Scientist: The surface this nanobody covers is a helix end and neighbouring loops on UPF0146 protein MTH_1000 from Methanothermobacter thermautotrophicus.

The target sequence is: MWNDLAVYIIRCSGPGTRVVEVGAGRFLYVSDYIRKHSKVDLVLTDIKPSHGGIVRDDITSPRMEIYRGAALIYSIRPPAEIHSSLMRVADAVGARLIIKPLTGEDIVTERKMKLVNYGRTYFYEYIAEVRSR

The starting binder is: ELQLVESGGGLVQAGGSLTVSCAASGFTFSYYAMHWSRQAPGKERELVATIAPGGLTYYADTVKGRFTISRDNAKNTLYLQMNSLKPEDTAMYYCARPDYARGGYDYWGQGTQVTVSG

Co-folded model of the target and the binder:
Amino acid sequence: MWNDLAVYIIRCSGPGTRVVEVGAGRFLYVSDYIRKHSKVDLVLTDIKPSHGGIVRDDITSPRMEIYRGAALIYSIRPPAEIHSSLMRVADAVGARLIIKPLTGEDIVTERKMKLVNYGRTYFYEYIAEVRSR
Amino acid sequence: ELQLVESGGGLVQAGGSLTVSCAASGFTFSYYAMHWSRQAPGKERELVATIAPGGLTYYADTVKGRFTISRDNAKNTLYLQMNSLKPEDTAMYYCARPDYARGGYDYWGQGTQVTVSG
Repeated sequence: MWNDLAVYIIRCSGPGTRVVEVGAGRFLYVSDYIRKHSKVDLVLTDIKPSHGGIVRDDITSPRMEIYRGAALIYSIRPPAEIHSSLMRVADAVGARLIIKPLTGEDIVTERKMKLVNYGRTYFYEYIAEVRSR
Repeated sequence: ELQLVESGGGLVQAGGSLTVSCAASGFTFSYYAMHWSRQAPGKERELVATIAPGGLTYYADTVKGRFTISRDNAKNTLYLQMNSLKPEDTAMYYCARPDYARGGYDYWGQGTQVTVSG
């Protein structure tokens, strides 16, 4: 279940690449799995960090240096109010976006996200189009 | 069945250039991050470069500016273009794909030898 989300994130990023978790809160199972089983450069953010291993940031007014160069941004059960901000930041830096919603929750974003079933979990995925025209 | 087959290694003079390739089969290549790693005699394997499915790249400091990783998803092929080669680049070069099923150990090819003389 949670392992499947972590495994998908690792497969889409690769060793040495930056990955950012937005809204880490107190649920660290996925981030711990990623750190134990891969060599991605994982950064955890939250508007109200629970401990010193989490970077303070508000995705609605983001410090872009956190996200610049990221291969992937993900958020677990983010409040609906930040869904569009997640997508805008992912678009701005060219990162893949993954949102694991609350059960039955619709994603509220400017562009559609693709529903992905992987192992025993599901989540939404957005891949920015590299299109200047 | 998963296969990663490296080719293009050889002997090259210091300052020269060489491109190595990796033919991948047995999985959906475009879904996976891929990387090159290398192992010199008596040393541990080290990460050289990574390319994510979306094209974002990472380079080890020792090769940054000299090496270029790339992929052709239509041909299921990974490349490493190596310029300004130095004797310390001498190593067995391995194409790799992350393996998540058994604790994140990577799948590796057989390797291709790059020897830089001078």

How do they meet?

Colleague: Every structure and outcome here is predicted, with no binding measurements behind it. Numbering runs sequentially along each chain, not by an antibody scheme. In the binder's CDR1, Tyr31 and Tyr32 rest against target Arg11, and Ala33 shares a backbone hydrogen bond with it. Binder His35, Leu47, Thr50 and Tyr58 cover the target loop from Gly14 to Thr17. Binder Pro53 meets target Cys12, Leu56 reaches toward target Ala71, and Tyr100 touches target Val7. Each trial is compared with the parent sequence, the best binder so far.

Scientist: What happens with alanine 33 to serine and, in CDR3, tyrosine 100 to valine?

Colleague: The pair probably underperforms in silico and is left behind. The original residues contact target Arg11 and Val7, but the variant cannot be placed reliably, and neither edit can be singled out.

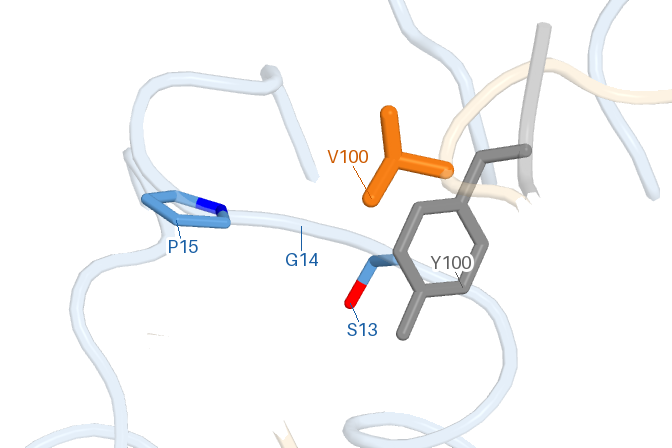
Tyrosine 100 to valine, old binder overlaid on the new pose, with the old side chain gray, the new orange, and target Ser13, Gly14 and Pro15 blue. Throughout, dashed lines are the polar contacts of just the one model drawn; the text counts only contacts that most of the models share.

Scientist: And leucine 56 to isoleucine, in CDR2?

Colleague: It outperforms by a wide margin in silico and becomes the parent sequence. Leucine lies against target Thr17, Gly69 and Ala71; isoleucine meets Ala70, Ala71 and Arg131. The binder shifts, bringing its Ala52 against target Ser13. Branching closer to the backbone may fit this alanine patch better.

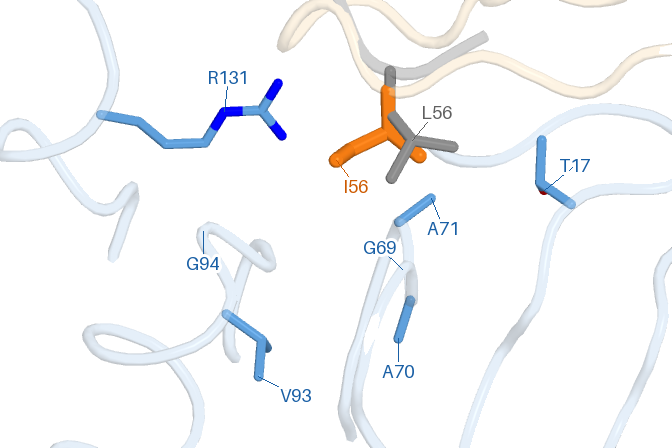
Leucine 56 to isoleucine, with target Thr17, Gly69, Ala70, Ala71 and Arg131.

Scientist: What about nearby tyrosine 58 to leucine?

Colleague: That is expected to hurt badly. The ring lies on target Gly16, and with leucine no dependable pose emerges. Glycine leaves the backbone exposed, which may suit a flat ring.

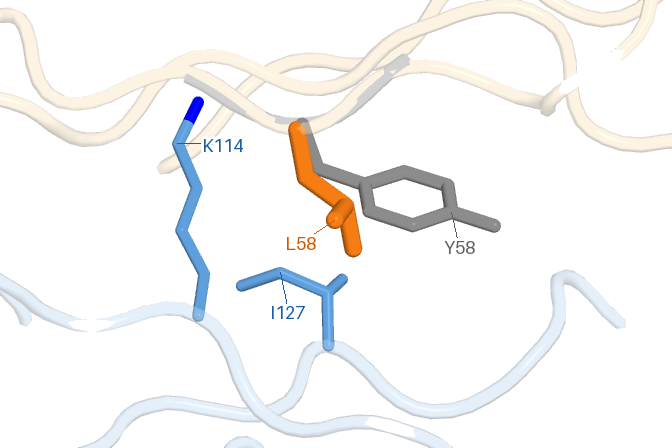
Tyrosine 58 to leucine, overlaid on the new pose, with target Lys114 and Ile127.

Scientist: How does alanine 33 to glutamine fare?

Colleague: It underperforms severely in silico. Alanine hydrogen-bonds to the backbone of target Arg11, whereas the variant's placement is uncertain. Such closely approaching backbones may leave little room for a long side chain.

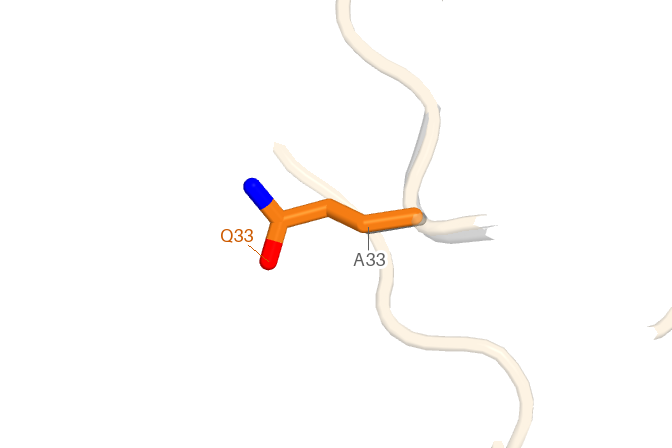
Alanine 33 to glutamine, overlaid on the new pose, with no target residue near enough to draw.

Scientist: What does isoleucine 56 to serine do?

Colleague: It is expected to hurt. Serine keeps target Ala71 but loses Ala70 and Arg131, plausibly because it offers less nonpolar surface. Binder Tyr100 also leaves target Val7 and hydrogen-bonds to the backbone of target His37.

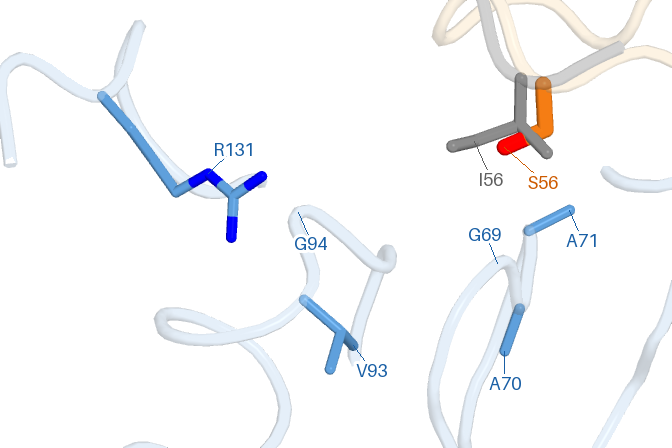
Isoleucine 56 to serine, with target Ala70, Ala71 and Arg131.

Scientist: And proline 53 to phenylalanine, in CDR2?

Colleague: In silico it greatly underperforms. Proline sits against target Cys12, and phenylalanine yields no trustworthy arrangement. The ring may be too bulky for that spot.

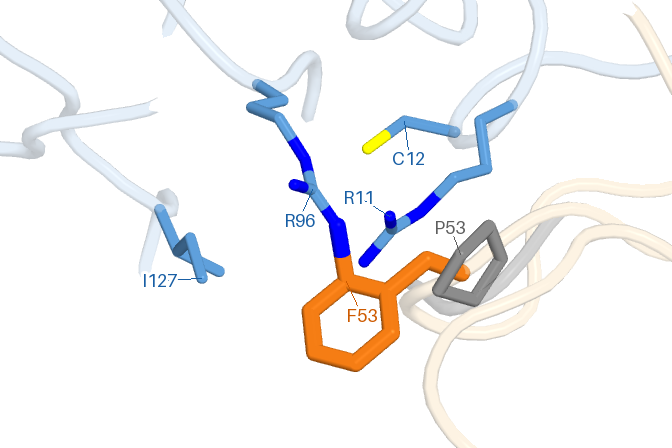
Proline 53 to phenylalanine, with target Arg11, Cys12, Arg96 and Ile127.

Scientist: What about isoleucine 56 to glycine?

Colleague: This edit is expected to hurt a great deal. Contact with target Ala70, Ala71 and Arg131 dwindles to a brush with Thr17 and Ala71. Binder Pro98 gains target Pro15, and binder Ala101 and Gly103 hydrogen-bond to target His37, apparently without making up for the missing side chain.

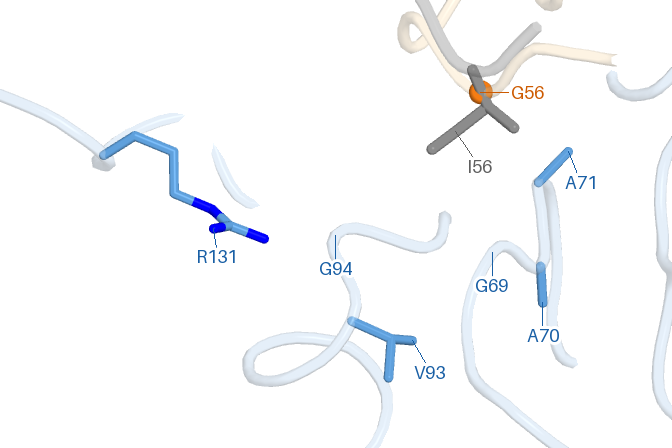
Isoleucine 56 to glycine, with target Ala70, Ala71 and Arg131.

Scientist: Suppose we combine histidine 35 to tyrosine with tyrosine 58 to glutamine?

Colleague: Together they underperform heavily in silico. The old residues cover target Pro15 and Gly16, and the variant has no reliable placement. Either edit could disturb the fit on that loop.

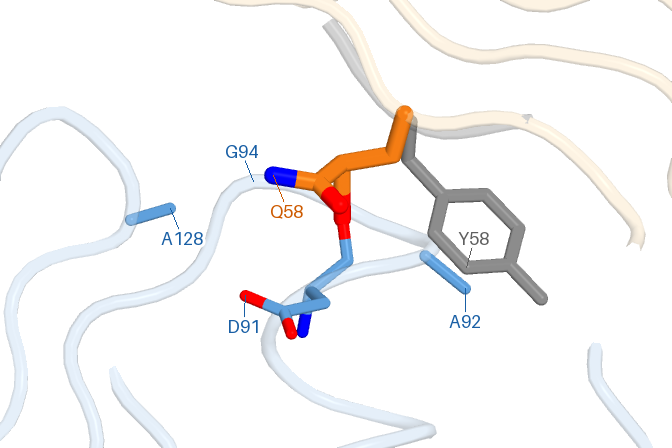
Tyrosine 58 to glutamine, overlaid on the new pose, with target Asp91, Ala92, Gly94 and Ala128.

Scientist: How about tyrosine 100 to phenylalanine?

Colleague: It outperforms the parent sequence in silico and is carried forward. Tyrosine touches target Val7 and Ile10; phenylalanine keeps both and adds Arg11. Losing the hydroxyl may let the ring settle against this largely nonpolar patch of helix.

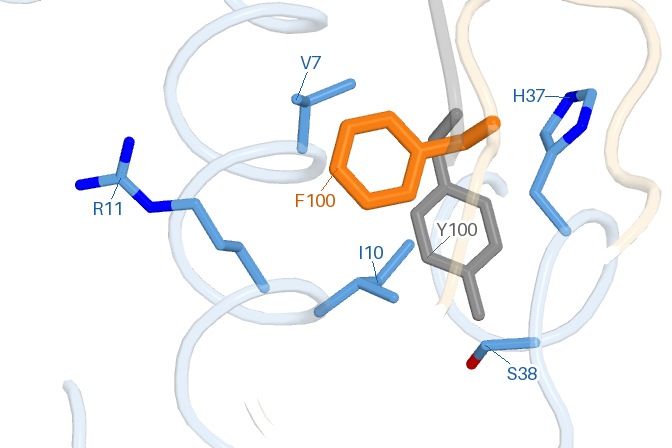
Tyrosine 100 to phenylalanine, with target Val7, Ile10 and Arg11.

Scientist: And tyrosine 58 to glutamine alone?

Colleague: It is expected to hurt severely. Tyrosine now spans target Gly16 and Thr17, while glutamine leaves the pose unresolved. Neither nonpolar leucine nor polar glutamine substitutes, suggesting that the ring's shape matters.

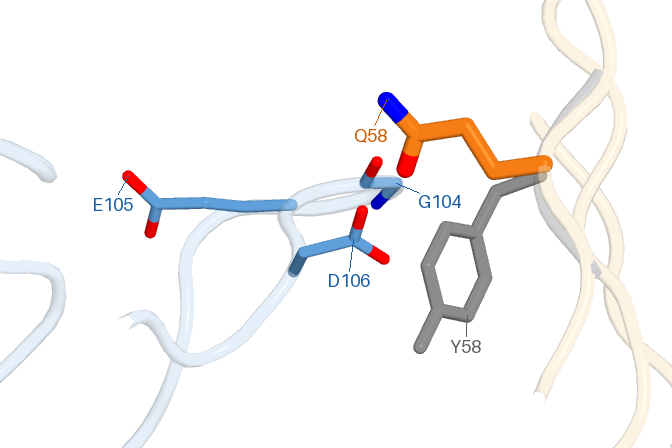
Tyrosine 58 to glutamine, overlaid on the new pose, with target Gly104, Glu105 and Asp106.

Scientist: What comes of proline 53 to alanine with phenylalanine 100 to tyrosine?

Colleague: The pair slightly outperforms in silico and becomes the parent sequence. Binder Ala53 still touches target Cys12 and adds a backbone hydrogen bond to it, plausibly through the amide hydrogen that proline lacks. Binder Tyr100 keeps target Val7 and Ile10 but loses Arg11. Since that reversal undoes an earlier gain, alanine is the likely source of the improvement.

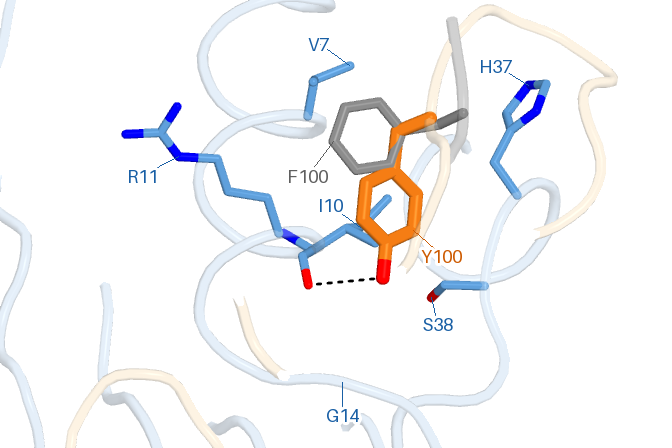
Phenylalanine 100 to tyrosine, with target Val7, Ile10 and Arg11.

Scientist: What about isoleucine 56 to glycine with arginine 102 to asparagine, in CDR3?

Colleague: They roughly tie with the parent sequence in silico, so neither is kept. Glycine gives up target Ala70 and Ala71 and only grazes Thr17, and asparagine loses arginine's contact with target His37. Binder Ile51 and Arg71 pick up target Arg133, which may compensate.

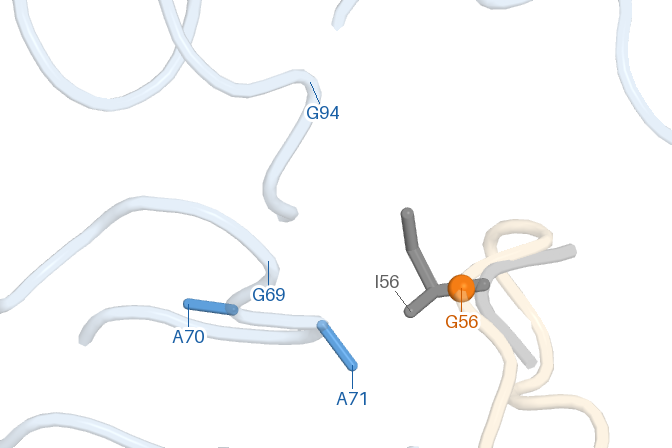
Isoleucine 56 to glycine, with target Gly69, Ala70, Ala71 and Gly94.

Scientist: And tyrosine 58 to histidine with arginine 102 to leucine?

Colleague: That combination is expected to hurt greatly. Tyrosine covers target Gly16 and Thr17, and arginine meets His37. The new pose is too uncertain to show which edit matters.

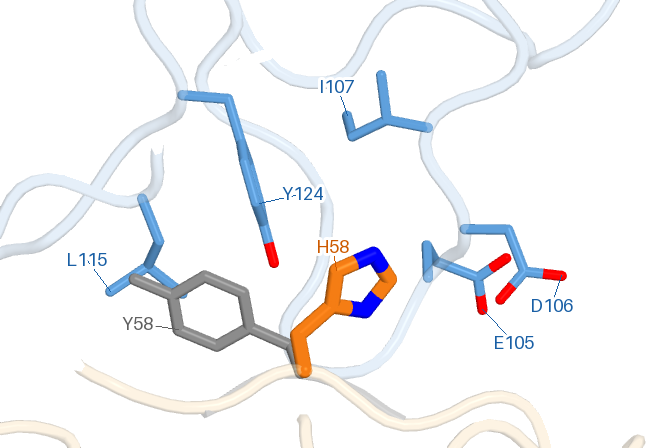
Tyrosine 58 to histidine, overlaid on the new pose, with target Glu105, Asp106, Ile107, Leu115 and Tyr124.

Scientist: How does threonine 50 to tryptophan do, in CDR2?

Colleague: It underperforms by a large margin in silico. Threonine nestles against target Gly14, Pro15 and Thr17 and hydrogen-bonds to the Pro15 backbone. Tryptophan gives no credible pose, perhaps because it removes the hydroxyl and crowds the loop.

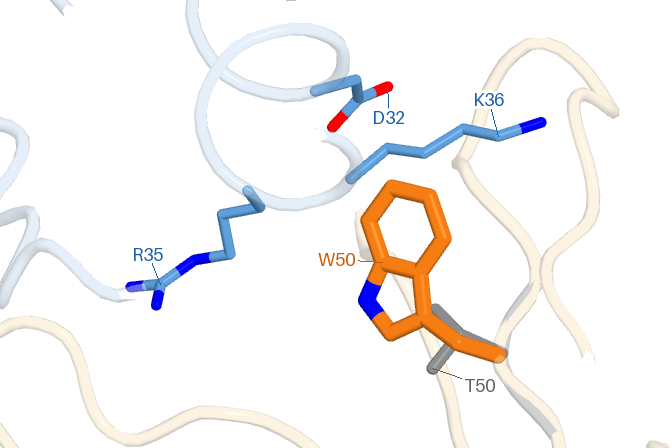
Threonine 50 to tryptophan, overlaid on the new pose, with target Asp32, Arg35 and Lys36.

Scientist: What about glycine 54 to aspartate plus isoleucine 56 to valine?

Colleague: These CDR2 edits are expected to hurt badly. Glycine skims target Arg96, and isoleucine covers Ala70 and Ala71. Aspartate could in principle pair with that arginine, but no reliable pose supports this or explains the result.

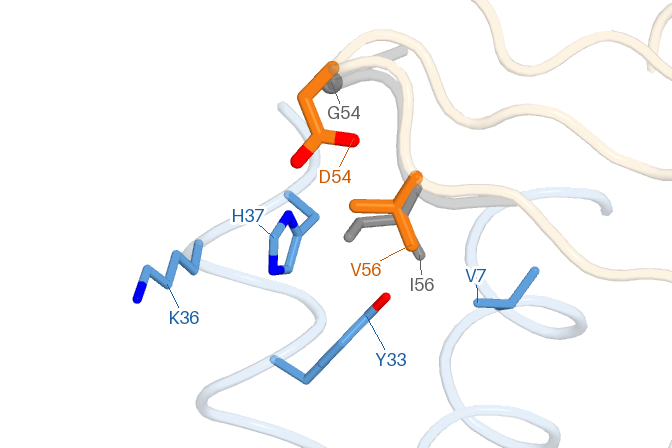
Glycine 54 to aspartate and isoleucine 56 to valine, overlaid on the new pose, with target Val7, Tyr33, Lys36 and His37.

Scientist: And tyrosine 32 to glutamine?

Colleague: In silico it underperforms sharply. Glutamine still touches target Arg11, but binder Tyr31 loses that residue and binder Tyr58 loses target Thr17. Binder Arg97 also comes near Arg11, where like charges may repel. New contacts from binder Tyr31 to target Lys114 and binder Ala33 to target Cys12 apparently fail to compensate.

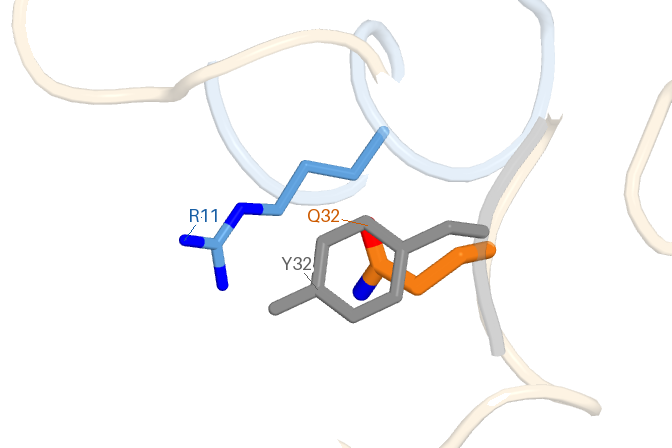
Tyrosine 32 to glutamine, with target Arg11.

Scientist: What happens with tyrosine 32 to phenylalanine and isoleucine 56 to glycine?

Colleague: They are expected to hurt. Phenylalanine preserves the contact with target Arg11, while glycine trades target Ala70 and Ala71 for a faint touch on Thr17. Binder Tyr100 gains a hydrogen bond to target Tyr118. The lost packing is a plausible cause, though this trial does not separate the edits.

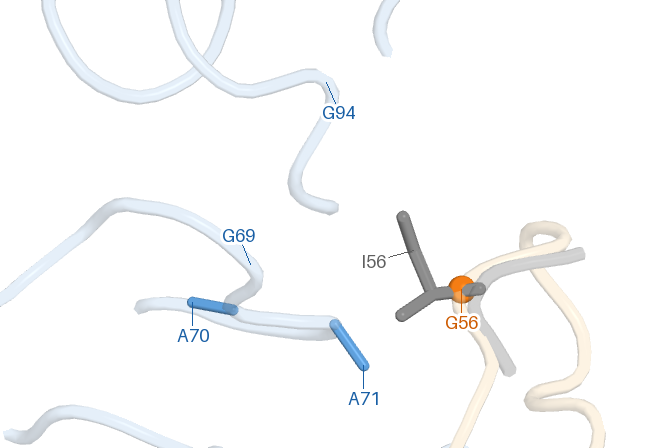
Isoleucine 56 to glycine, with target Gly69, Ala70, Ala71 and Gly94.

Scientist: How about proline 98 to glycine, in CDR3?

Colleague: It greatly underperforms in silico. Proline only brushes target Gly14, and the variant cannot be placed with confidence, so contacts explain little. Proline's rigidity may help hold CDR3 in shape.

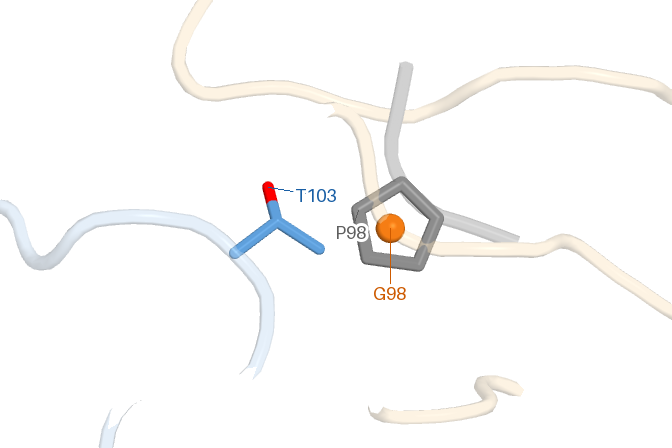
Proline 98 to glycine, overlaid on the new pose, with target Thr103.

Scientist: Which design is best overall?

Colleague: The one carrying leucine 56 to isoleucine and proline 53 to alanine, with Tyr100 restored. It far outperforms the start in silico, with moderate confidence in its predicted interface.

Its sequence is: ELQLVESGGGLVQAGGSLTVSCAASGFTFSYYAMHWSRQAPGKERELVATIAAGGITYYADTVKGRFTISRDNAKNTLYLQMNSLKPEDTAMYYCARPDYARGGYDYWGQGTQVTVSG

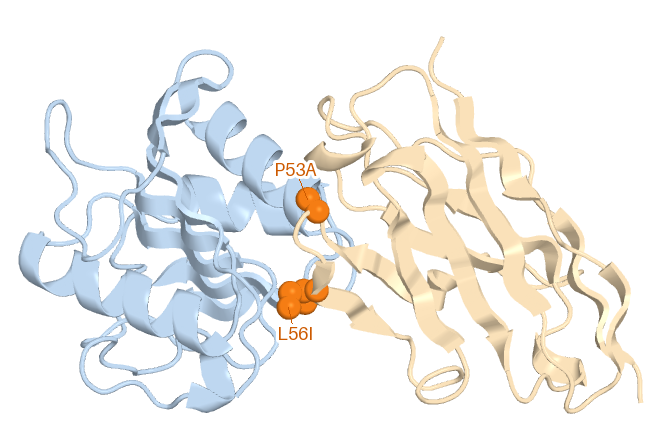
The whole final complex, target pale blue and binder pale orange, with side chains that differ from the start as orange spheres.

Scientist: So what does this target want from a binder?

Colleague: The predictions favor a close fit along target Arg11 to Thr17. Small binder residues supply the hydrogen bonds: Ala33 to the backbone of target Arg11, Ala53 to that of Cys12, and Thr50 to that of Pro15. Around them, the predictions favor aromatic rings, with binder Tyr32 on target Arg11, Tyr58 over target Gly16 and Thr17, and tyrosine or phenylalanine at 100 against target Val7 and Ile10. Phenylalanine has the edge alongside binder Pro53 but is untested with Ala53. At binder position 56, isoleucine is preferred for target Ala70 and Ala71.

The edits expected to hurt most clearly are added bulk at binder positions 33, 50 and 53, loss of the ring at 32 or 58, and glycine in place of Pro98. Shrinking position 56 is also usually disfavored, although contacts elsewhere may offset it.